# Designing a nanobody against a TraR/DksA family regulator

This site on a bacterial TraR/DksA family transcriptional regulator posed a problem of mixed chemistry. Exposed nonpolar side chains lay among glutamate, lysine and arginine, so a binder had to cover greasy surface without stripping water from charges it could not pair.

Target sequence: MNKEERALLKQKIIDTIQQTREEIRHLEDATQPIAPENAIGRVSRMDAINNKSVSEATLRSAKKKLSNLEAALTKVDLPEFGICVRCKQAIPPARLMFMPQSNRCVRCAER

Starting nanobody sequence: QVQLQESGGGLVQPGGSLRLSCAASGFISKNALESWVRQAPGEGREWVSSIDLSTGTTYYADSVKGRFTIARDNVKNTLYLLMDSLKSDDTAVYYCAREVQVGNQYFQSWGQGTQVTVSS

This is the structural model for those sequences.
């Protein structure tokens, strides 16, 4: 990976971290407890409960993604960055740019 | 659920050309990375080419640059690999793969593969 490619990827990681943090804030708002006296009706309350369950699963996924991105940022300048942890081959540049948090190549991610 | 089906493989002579197709059924999303990956006998899978559907950016492994072209028909939801100047080293089973981002989650699908054989 040359200097220009590394700089572009580092900026992508930074931008994706900011995006993911913003999405986490929105999801945390969506998972707040639903007060009984504020329910407009049974249909509205049921929709809010269902949305909360979906938002909680999405929130856990976003927090894991953020953790992986922060780890990638601490390592992006190291020469071993971009090497699949499983098979030790280079991760394709397309995959690094699409999901910079990934530490596995396309084959090893197939699980 | 997305299903992927490769076609267009076959036997060609060195220097010949082939066009591989990967038809996708199901959900269409611009937040996707579509890739070609090949596996020669007795070897691991080797990444060949990708296209990022959100940016249109194409990527190629050094071993195929200038010879292969990745393209996509968004109306038919079909990914192509145009292979020119084929060499015996290109002999492999070629798979398409699609990674789709939905929210903060990524989902991966693979086709079953199509055989390309380059032999005199």
């Amino acid at each position: 990976m040359n200097k220009e490619e590394r700089a572009l990827l580092k900026q992508k990681i930074i931008d994706t971290i900011q995006q993911t943090r913003e999405e986490i804030r929105h999801l945390e708002d969506a998972t707040q407890p639903i007060a009984p006296e504020n329910a407009i009706g049974r249909v509205s309350r049921m929709d809010a409960i269902n949305n909360k369950s979906v938002s909680e699963a999405t929130l856990r996924s976003a927090k894991k993604k953020l953790s992986n991105l922060e780890a990638a940022l601490t390592k992006v300048d190291l020469p071993e960055f971009g090497i699949c942890v499983r098979c030790k081959q280079a991760i394709p540049p397309a995959r690094l740019m699409f999901m910079p948090q990934s530490n596995r190549c396309v084959r090893c991610a197939e699980r | 659920q997305v299903q992927l089906q490769e076609s267009g493989g076959g036997l060609v002579q060195p220097g010949g050309s082939l066009r591989l197709s990967c038809a996708a059924s199901g959900f269409i999303s611009k937040n996707a990375l579509e890739s070609w990956v090949r596996q020669a006998p007795g070897e691991g899978r080797e990444w060949v080419s990708s296209i990022d559907l959100s940016t249109g950016t194409t990527y190629y492994a050094d071993s195929v640059k200038g010879r292969f072209t990745i393209a996509r028909d968004n109306v038919k939801n079909t990914l192509y690999l145009l292979m020119d100047s084929l060499k015996s080293d290109d002999t492999a089973v070629y798979y398409c793969a699609r990674e789709v981002q939905v929210g903060n989650q990524y989902f991966q699908s693979w086709g079953q593969g199509t055989q390309v054989t380059v032999s005199s």

Nothing was measured in a lab: all structures were predicted, and each outcome was judged from the modelled interface. Numbering runs sequentially along each chain, not by an antibody scheme.

Initially, the binder's Leu33, Trp47 and Tyr59 covered target Pro92, Pro93, Ala94 and Phe98. Its third binding loop, CDR3, reached from target Glu23 and Lys65 to Arg95 and Met99, while framework Trp110 lay against target Val106 and Glu110. This design served as the first lead.

Trial 1. Changing binder Ala32 to Leu in CDR1 ranked worse than the start and was dropped. Alanine had only grazed target Phe98, and the variant could not be placed reliably. Leucine may have been too bulky there, but the contacts did not establish a cause.

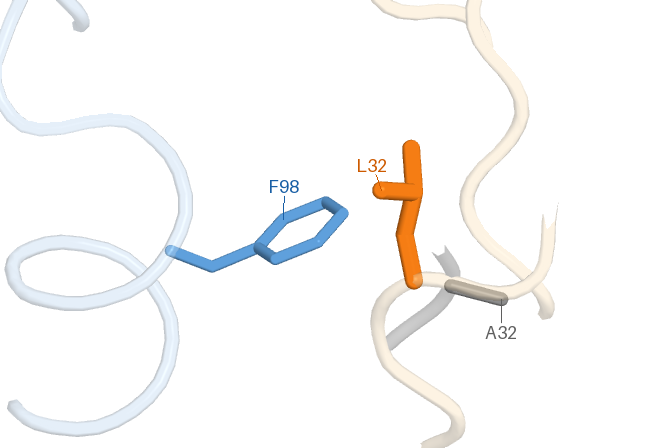
Ala32 to Leu near target Phe98, overlaid on the earlier pose, with the old side chain gray, the new one orange and the target blue. In every panel, a dashed line is a polar contact in that particular model; only those that persist from model to model count as bonds in the text.

Trial 2. Binder Asn31 to Asp in CDR1, with Asn104 to Phe in CDR3, ranked higher and became the current lead. Position 31 brushed target Phe98 before and after. Asn104 had hydrogen-bonded to target Glu23 and Lys65, whereas the phenyl ring lay against the helical residues Glu23, Leu27, Thr58, Ser61 and Ala62. Binder Gln108 also gained packing against target Glu110. Burying the ring plausibly repaid the lost hydrogen bonds, although neither substitution was tested alone.

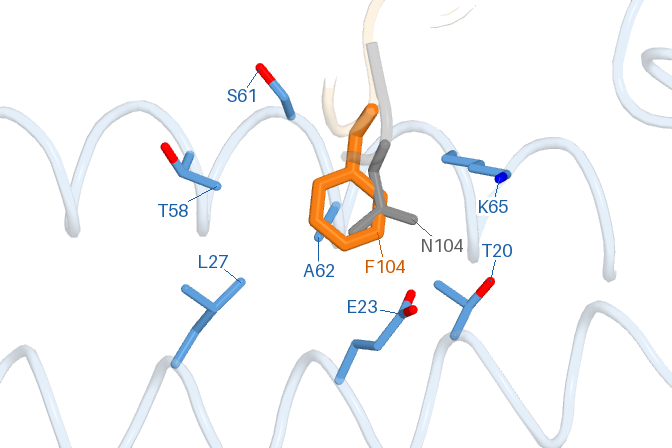
Asn104 to Phe among target Glu23, Leu27, Thr58, Ser61, Ala62 and Lys65.

Trial 3. The CDR3 pair Phe104 to Met and Tyr106 to Leu underperformed in silico and was discarded. Phe104 had covered the helical patch, while Tyr106 had rested on target Phe98 and Met99 and hydrogen-bonded to target Gln101. No dependable pose emerged. Losing two flat, rigid surfaces may have loosened the fit, but their shares could not be separated.

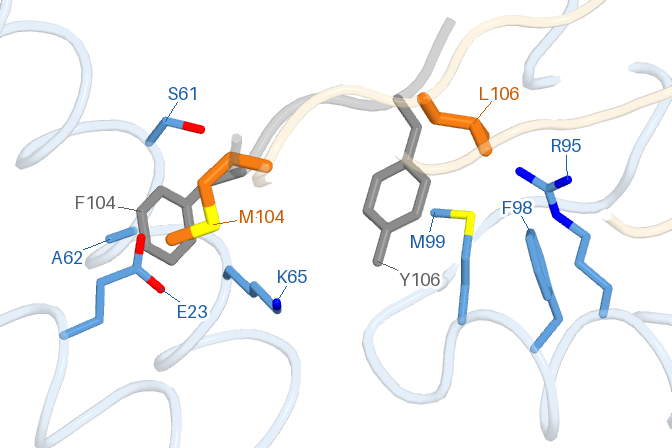
Phe104 to Met and Tyr106 to Leu, with target Glu23, Lys65, Phe98 and Met99.

Trial 4. With Gln108 to Thr in CDR3, the modelled interaction got stronger, and the substitution was kept. Glutamine had packed against target Val106 and Glu110 and hydrogen-bonded to their backbone; threonine only skimmed them. The contacts did not explain the gain, though a short, branched side chain may cost less to immobilize.

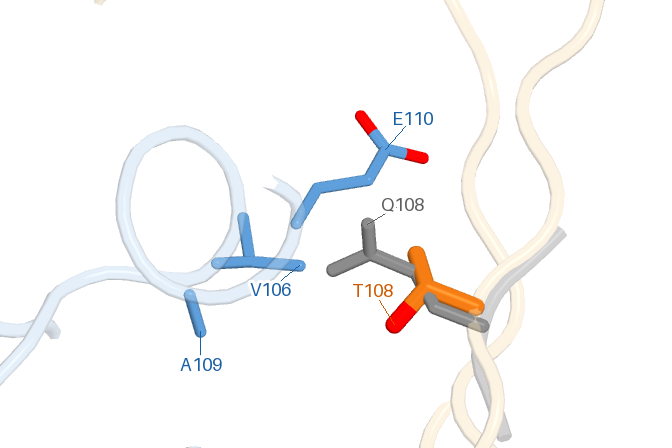
Gln108 to Thr beside target Val106, Ala109 and Glu110.

Trial 5. Binder Phe104 to Tyr ranked about level with the current lead, so phenylalanine stayed. Tyrosine retained most of the ring's contacts, added a hydrogen bond to target Glu23 and touched Lys65, but lost Leu27. The new bond perhaps only offset the lost nonpolar contact and the cost of dehydrating a hydroxyl.

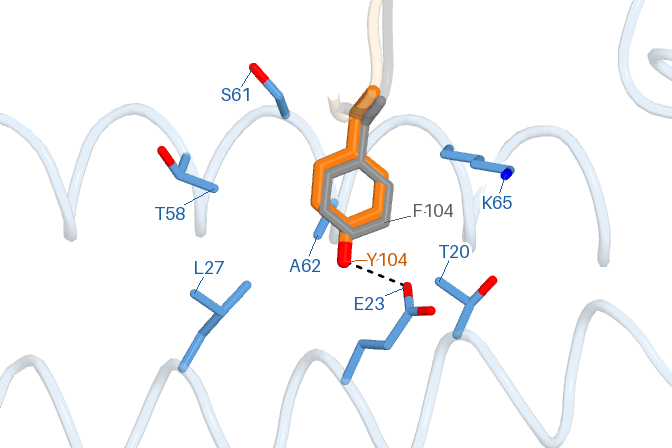
Phe104 to Tyr among target Glu23, Leu27, Thr58 and Lys65.

Trial 6. Gly103 to Arg in CDR3 was expected to help and was carried forward. Glycine had made no lasting contact, whereas arginine reached lightly toward target Val54, Thr58 and Ser61. No salt bridge appeared, so the benefit may have come from modest extra coverage or a less flexible loop.

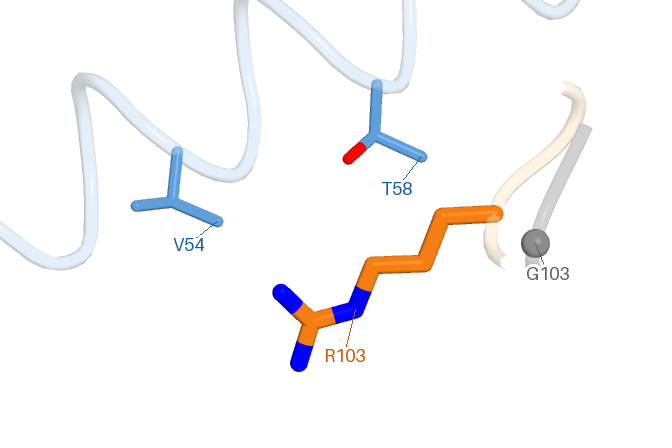
Gly103 to Arg near target Val54 and Thr58.

Trial 7. Binder Tyr106 to Pro ranked far lower and was rejected. Tyrosine had lain against target Met99 and hydrogen-bonded to target Gln101; the variant's placement was uncertain. Proline removes the aromatic ring and hydroxyl and restricts the backbone, which this version of CDR3 apparently tolerated poorly.

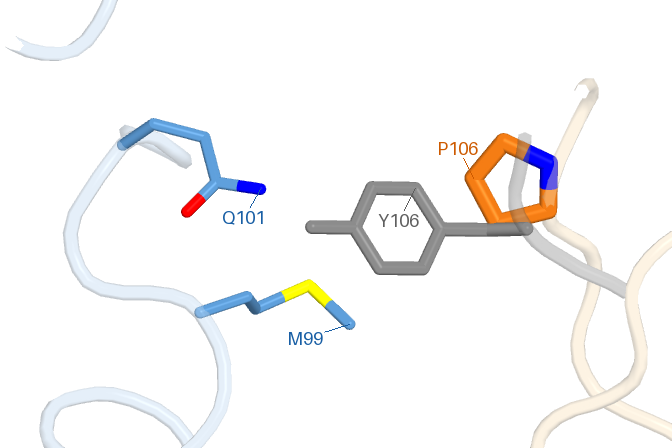
Tyr106 to Pro, overlaid on the earlier pose, with target Met99 and Gln101.

Trial 8. Combining Asp52 to Glu in CDR2 with Tyr106 to Gln in CDR3 weakened the modelled interaction, and neither was kept. The longer Glu52 pressed on target Phe98, which aspartate had only grazed. Gln106 retained target Met99 but lost the hydrogen bond to target Gln101. Elsewhere, the binder's own Gln101 gained contact with Met99, and its Tyr59 lost target Pro93. The losses seemingly outweighed the gains, though neither substitution could be singled out.

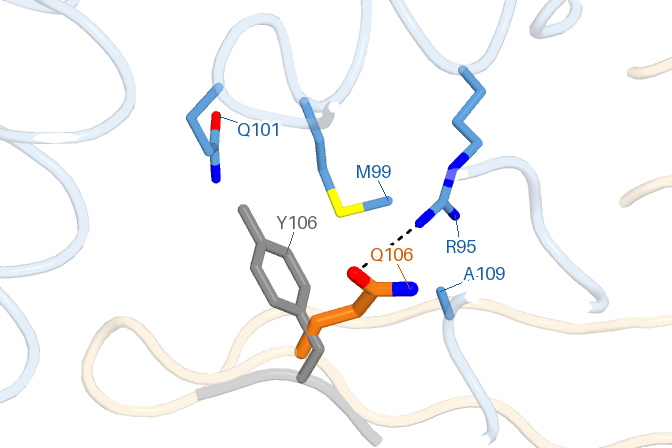
Tyr106 to Gln with target Arg95, Met99, Gln101 and Ala109.

Trial 9. Glu99 to Asp in CDR3 was expected to hurt badly, and the current lead stood. Glutamate had formed a salt bridge with target Arg95 and packed against Val106; with aspartate, no reliable pose was found. Aspartate carries the same charge on a chain one methylene shorter, suggesting that reach mattered here.

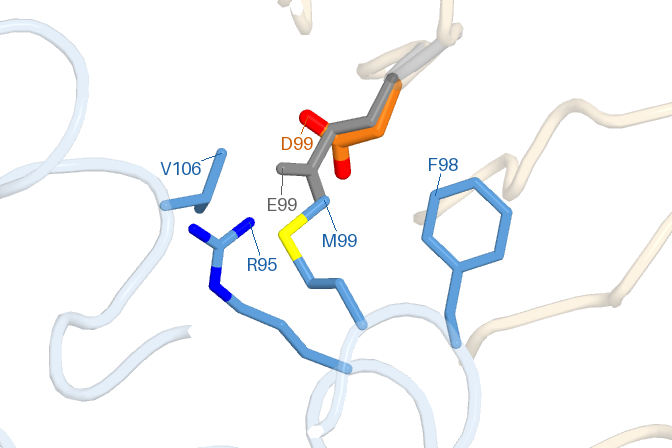
Glu99 to Asp, overlaid on the earlier pose, with target Arg95, Phe98, Met99 and Val106.

Trial 10. Together, Gln101 to Glu, Tyr106 to Pro and Phe107 to Arg in CDR3 outperformed the current lead in silico, and all were adopted. Binder Gln101 had merely brushed target Lys65 and Phe98. Glutamate packed against Lys65, formed a salt bridge with it and hydrogen-bonded to target Gln101. Binder Pro106 kept contact with target Met99, position 107 stayed unengaged, and binder Gln105 gained a hydrogen bond to target Ser61. Since proline alone had ranked far lower, its new neighbours apparently changed its effect, possibly by anchoring the loop through the charge pair.

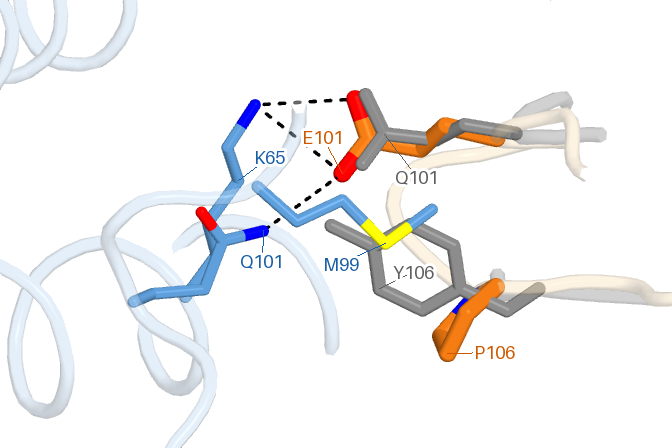
Binder Gln101 to Glu and Tyr106 to Pro, with target Lys65, Met99 and Gln101.

Trial 11. Ser54 to Lys in CDR2 left the ranking essentially unchanged and was not retained. Neither side chain engaged the target consistently, so the added charge probably remained in solvent.

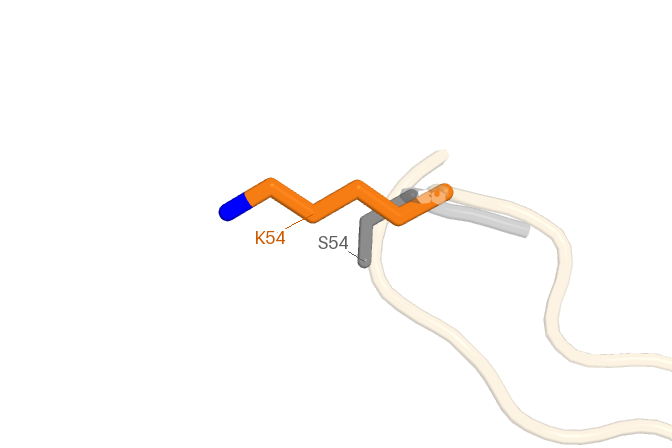
Ser54 to Lys, with no target residue close enough to draw.

Trial 12. A variant carrying Asp31 to Trp in CDR1, plus Ser50 to Arg and Tyr59 to Phe in CDR2, ranked far worse and was set aside. Asp31 had lightly touched target Phe98, Ser50 had grazed Ala94, and Tyr59 had covered Pro93 and Ala94. The variant had no trustworthy pose. Two much larger side chains may have crowded this face, but the lost tyrosine hydroxyl could also have mattered.

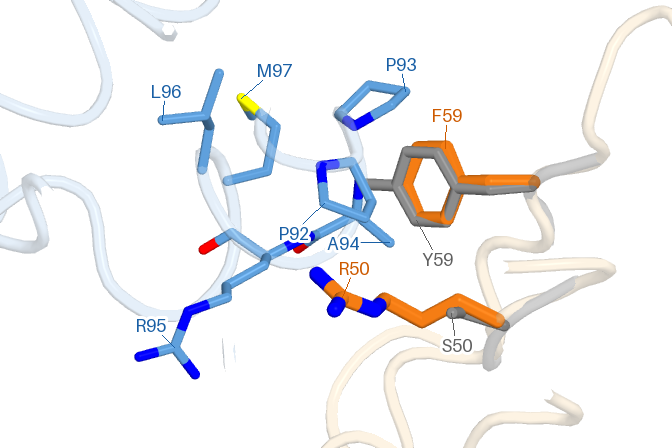
Tyr59 to Phe and Ser50 to Arg, overlaid on the earlier pose, beside target Pro92 through Met97.

Trial 13. With binder Phe104 to Leu, the modelled interaction got much weaker, so phenylalanine remained. The ring had spanned target Glu23, Leu27, Thr58, Ser61, Ala62 and Lys65; leucine reached only Ala62. Binder Glu101 also lost its packing against Lys65. Hydrophobicity alone therefore seemed insufficient for a patch suited to a broad, flat ring.

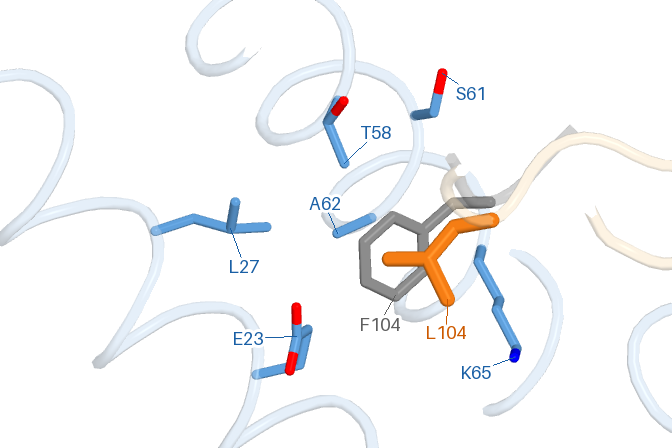
Phe104 to Leu among target Glu23, Leu27, Thr58, Ser61, Ala62 and Lys65.

Trial 14. Thr55 to Ser in CDR2 ranked about the same and was not taken forward. Neither residue held a persistent target contact, so removing a methyl group presumably cost little.

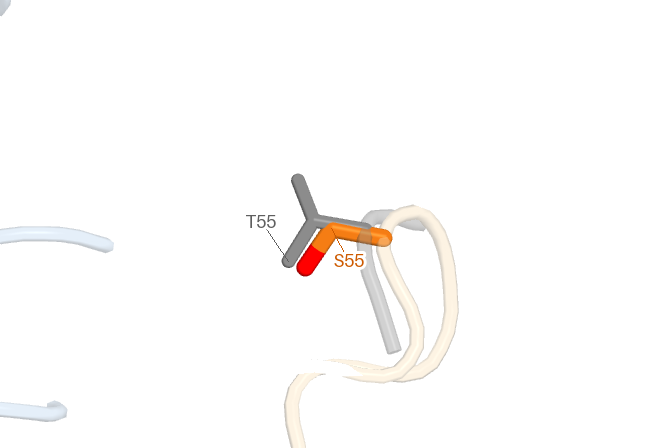
Thr55 to Ser, with no target residue within drawing range.

Trial 15. Ser29 to Pro in CDR1, Ser54 to Lys in CDR2 and Gln105 to Ile in CDR3 jointly ranked better and became the current lead. Positions 29 and 54 made no stable contact before or after. Ile105 only brushed target Ser61, to which glutamine had hydrogen-bonded, and binder Glu101 lost its hydrogen bond to target Gln101. These contacts did not account for the gain. Lys54 alone had been neutral, so altered loop shape from proline or isoleucine was one possibility.

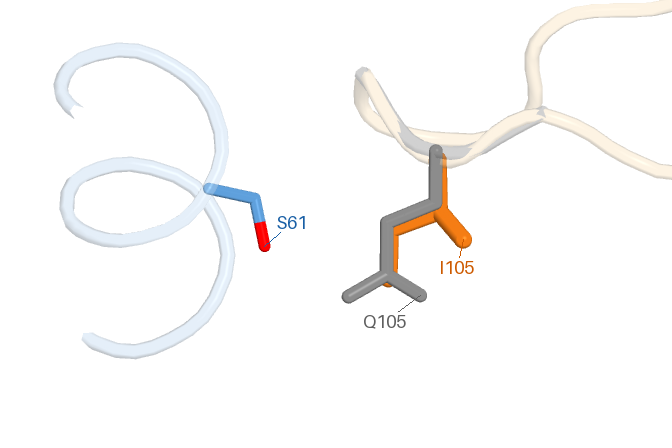
Gln105 to Ile beside target Ser61.

Trial 16. Binder Phe104 to His ranked lower and was not kept. Histidine held target Glu23, Ser61 and Ala62 and added Lys65, but lost Leu27 and Thr58. Binder Glu101 regained its hydrogen bond to target Gln101, and binder Ile105 settled against Ser61. These gains apparently could not compensate for a smaller, more polar ring.

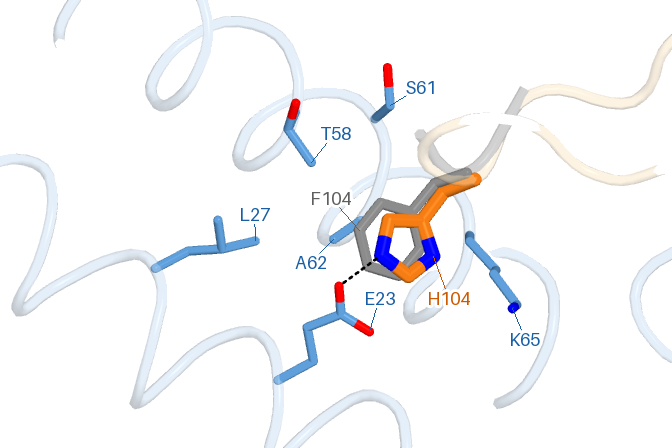
Phe104 to His among target Glu23, Leu27, Thr58, Ser61, Ala62 and Lys65.

The best design overall came from trial 15. It ranked far above the start, had a confidently predicted interface, and carried the new residues Pro29, Asp31, Lys54, Glu101, Arg103, Phe104, Ile105, Pro106, Arg107 and Thr108.

Final nanobody sequence: QVQLQESGGGLVQPGGSLRLSCAASGFIPKDALESWVRQAPGEGREWVSSIDLKTGTTYYADSVKGRFTIARDNVKNTLYLLMDSLKSDDTAVYYCAREVEVRFIPRTSWGQGTQVTVSS

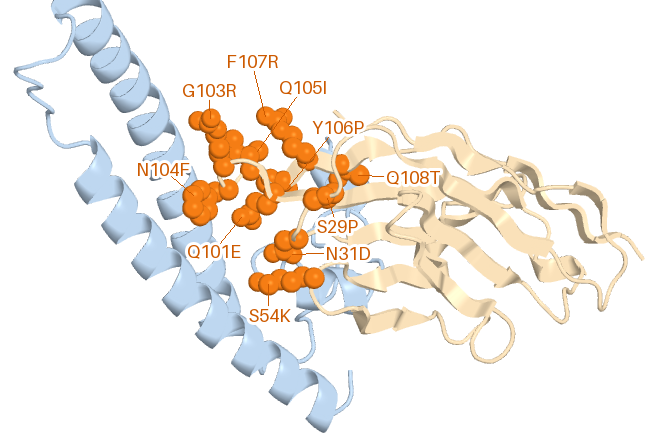
The final complex, with the target pale blue, the binder pale orange and side chains that differ from the start as orange spheres.

For this target, the predictions favored a large aromatic ring at binder position 104, Phe or about equally Tyr, against the helical patch around target Glu23, Thr58 and Ala62. They also favored glutamate at binder position 99 to reach target Arg95 and, within a combined change, at 101 to pair with target Lys65. Binder Arg103 near target Thr58 and Thr108 against target Val106 and Glu110 were each expected to help. Binder Leu33, Trp47, Tyr59 and Trp110 supplied largely nonpolar packing, though none was varied alone.

The predictions argued against shortening binder Glu99, placing leucine or histidine at 104, and adding bulk at 32 or, less certainly, at 31 and 50. Proline at 106, against target Met99, was favored only alongside Glu101 and Arg107. Single substitutions at binder positions 54 and 55, which lacked steady contacts, made little predicted difference.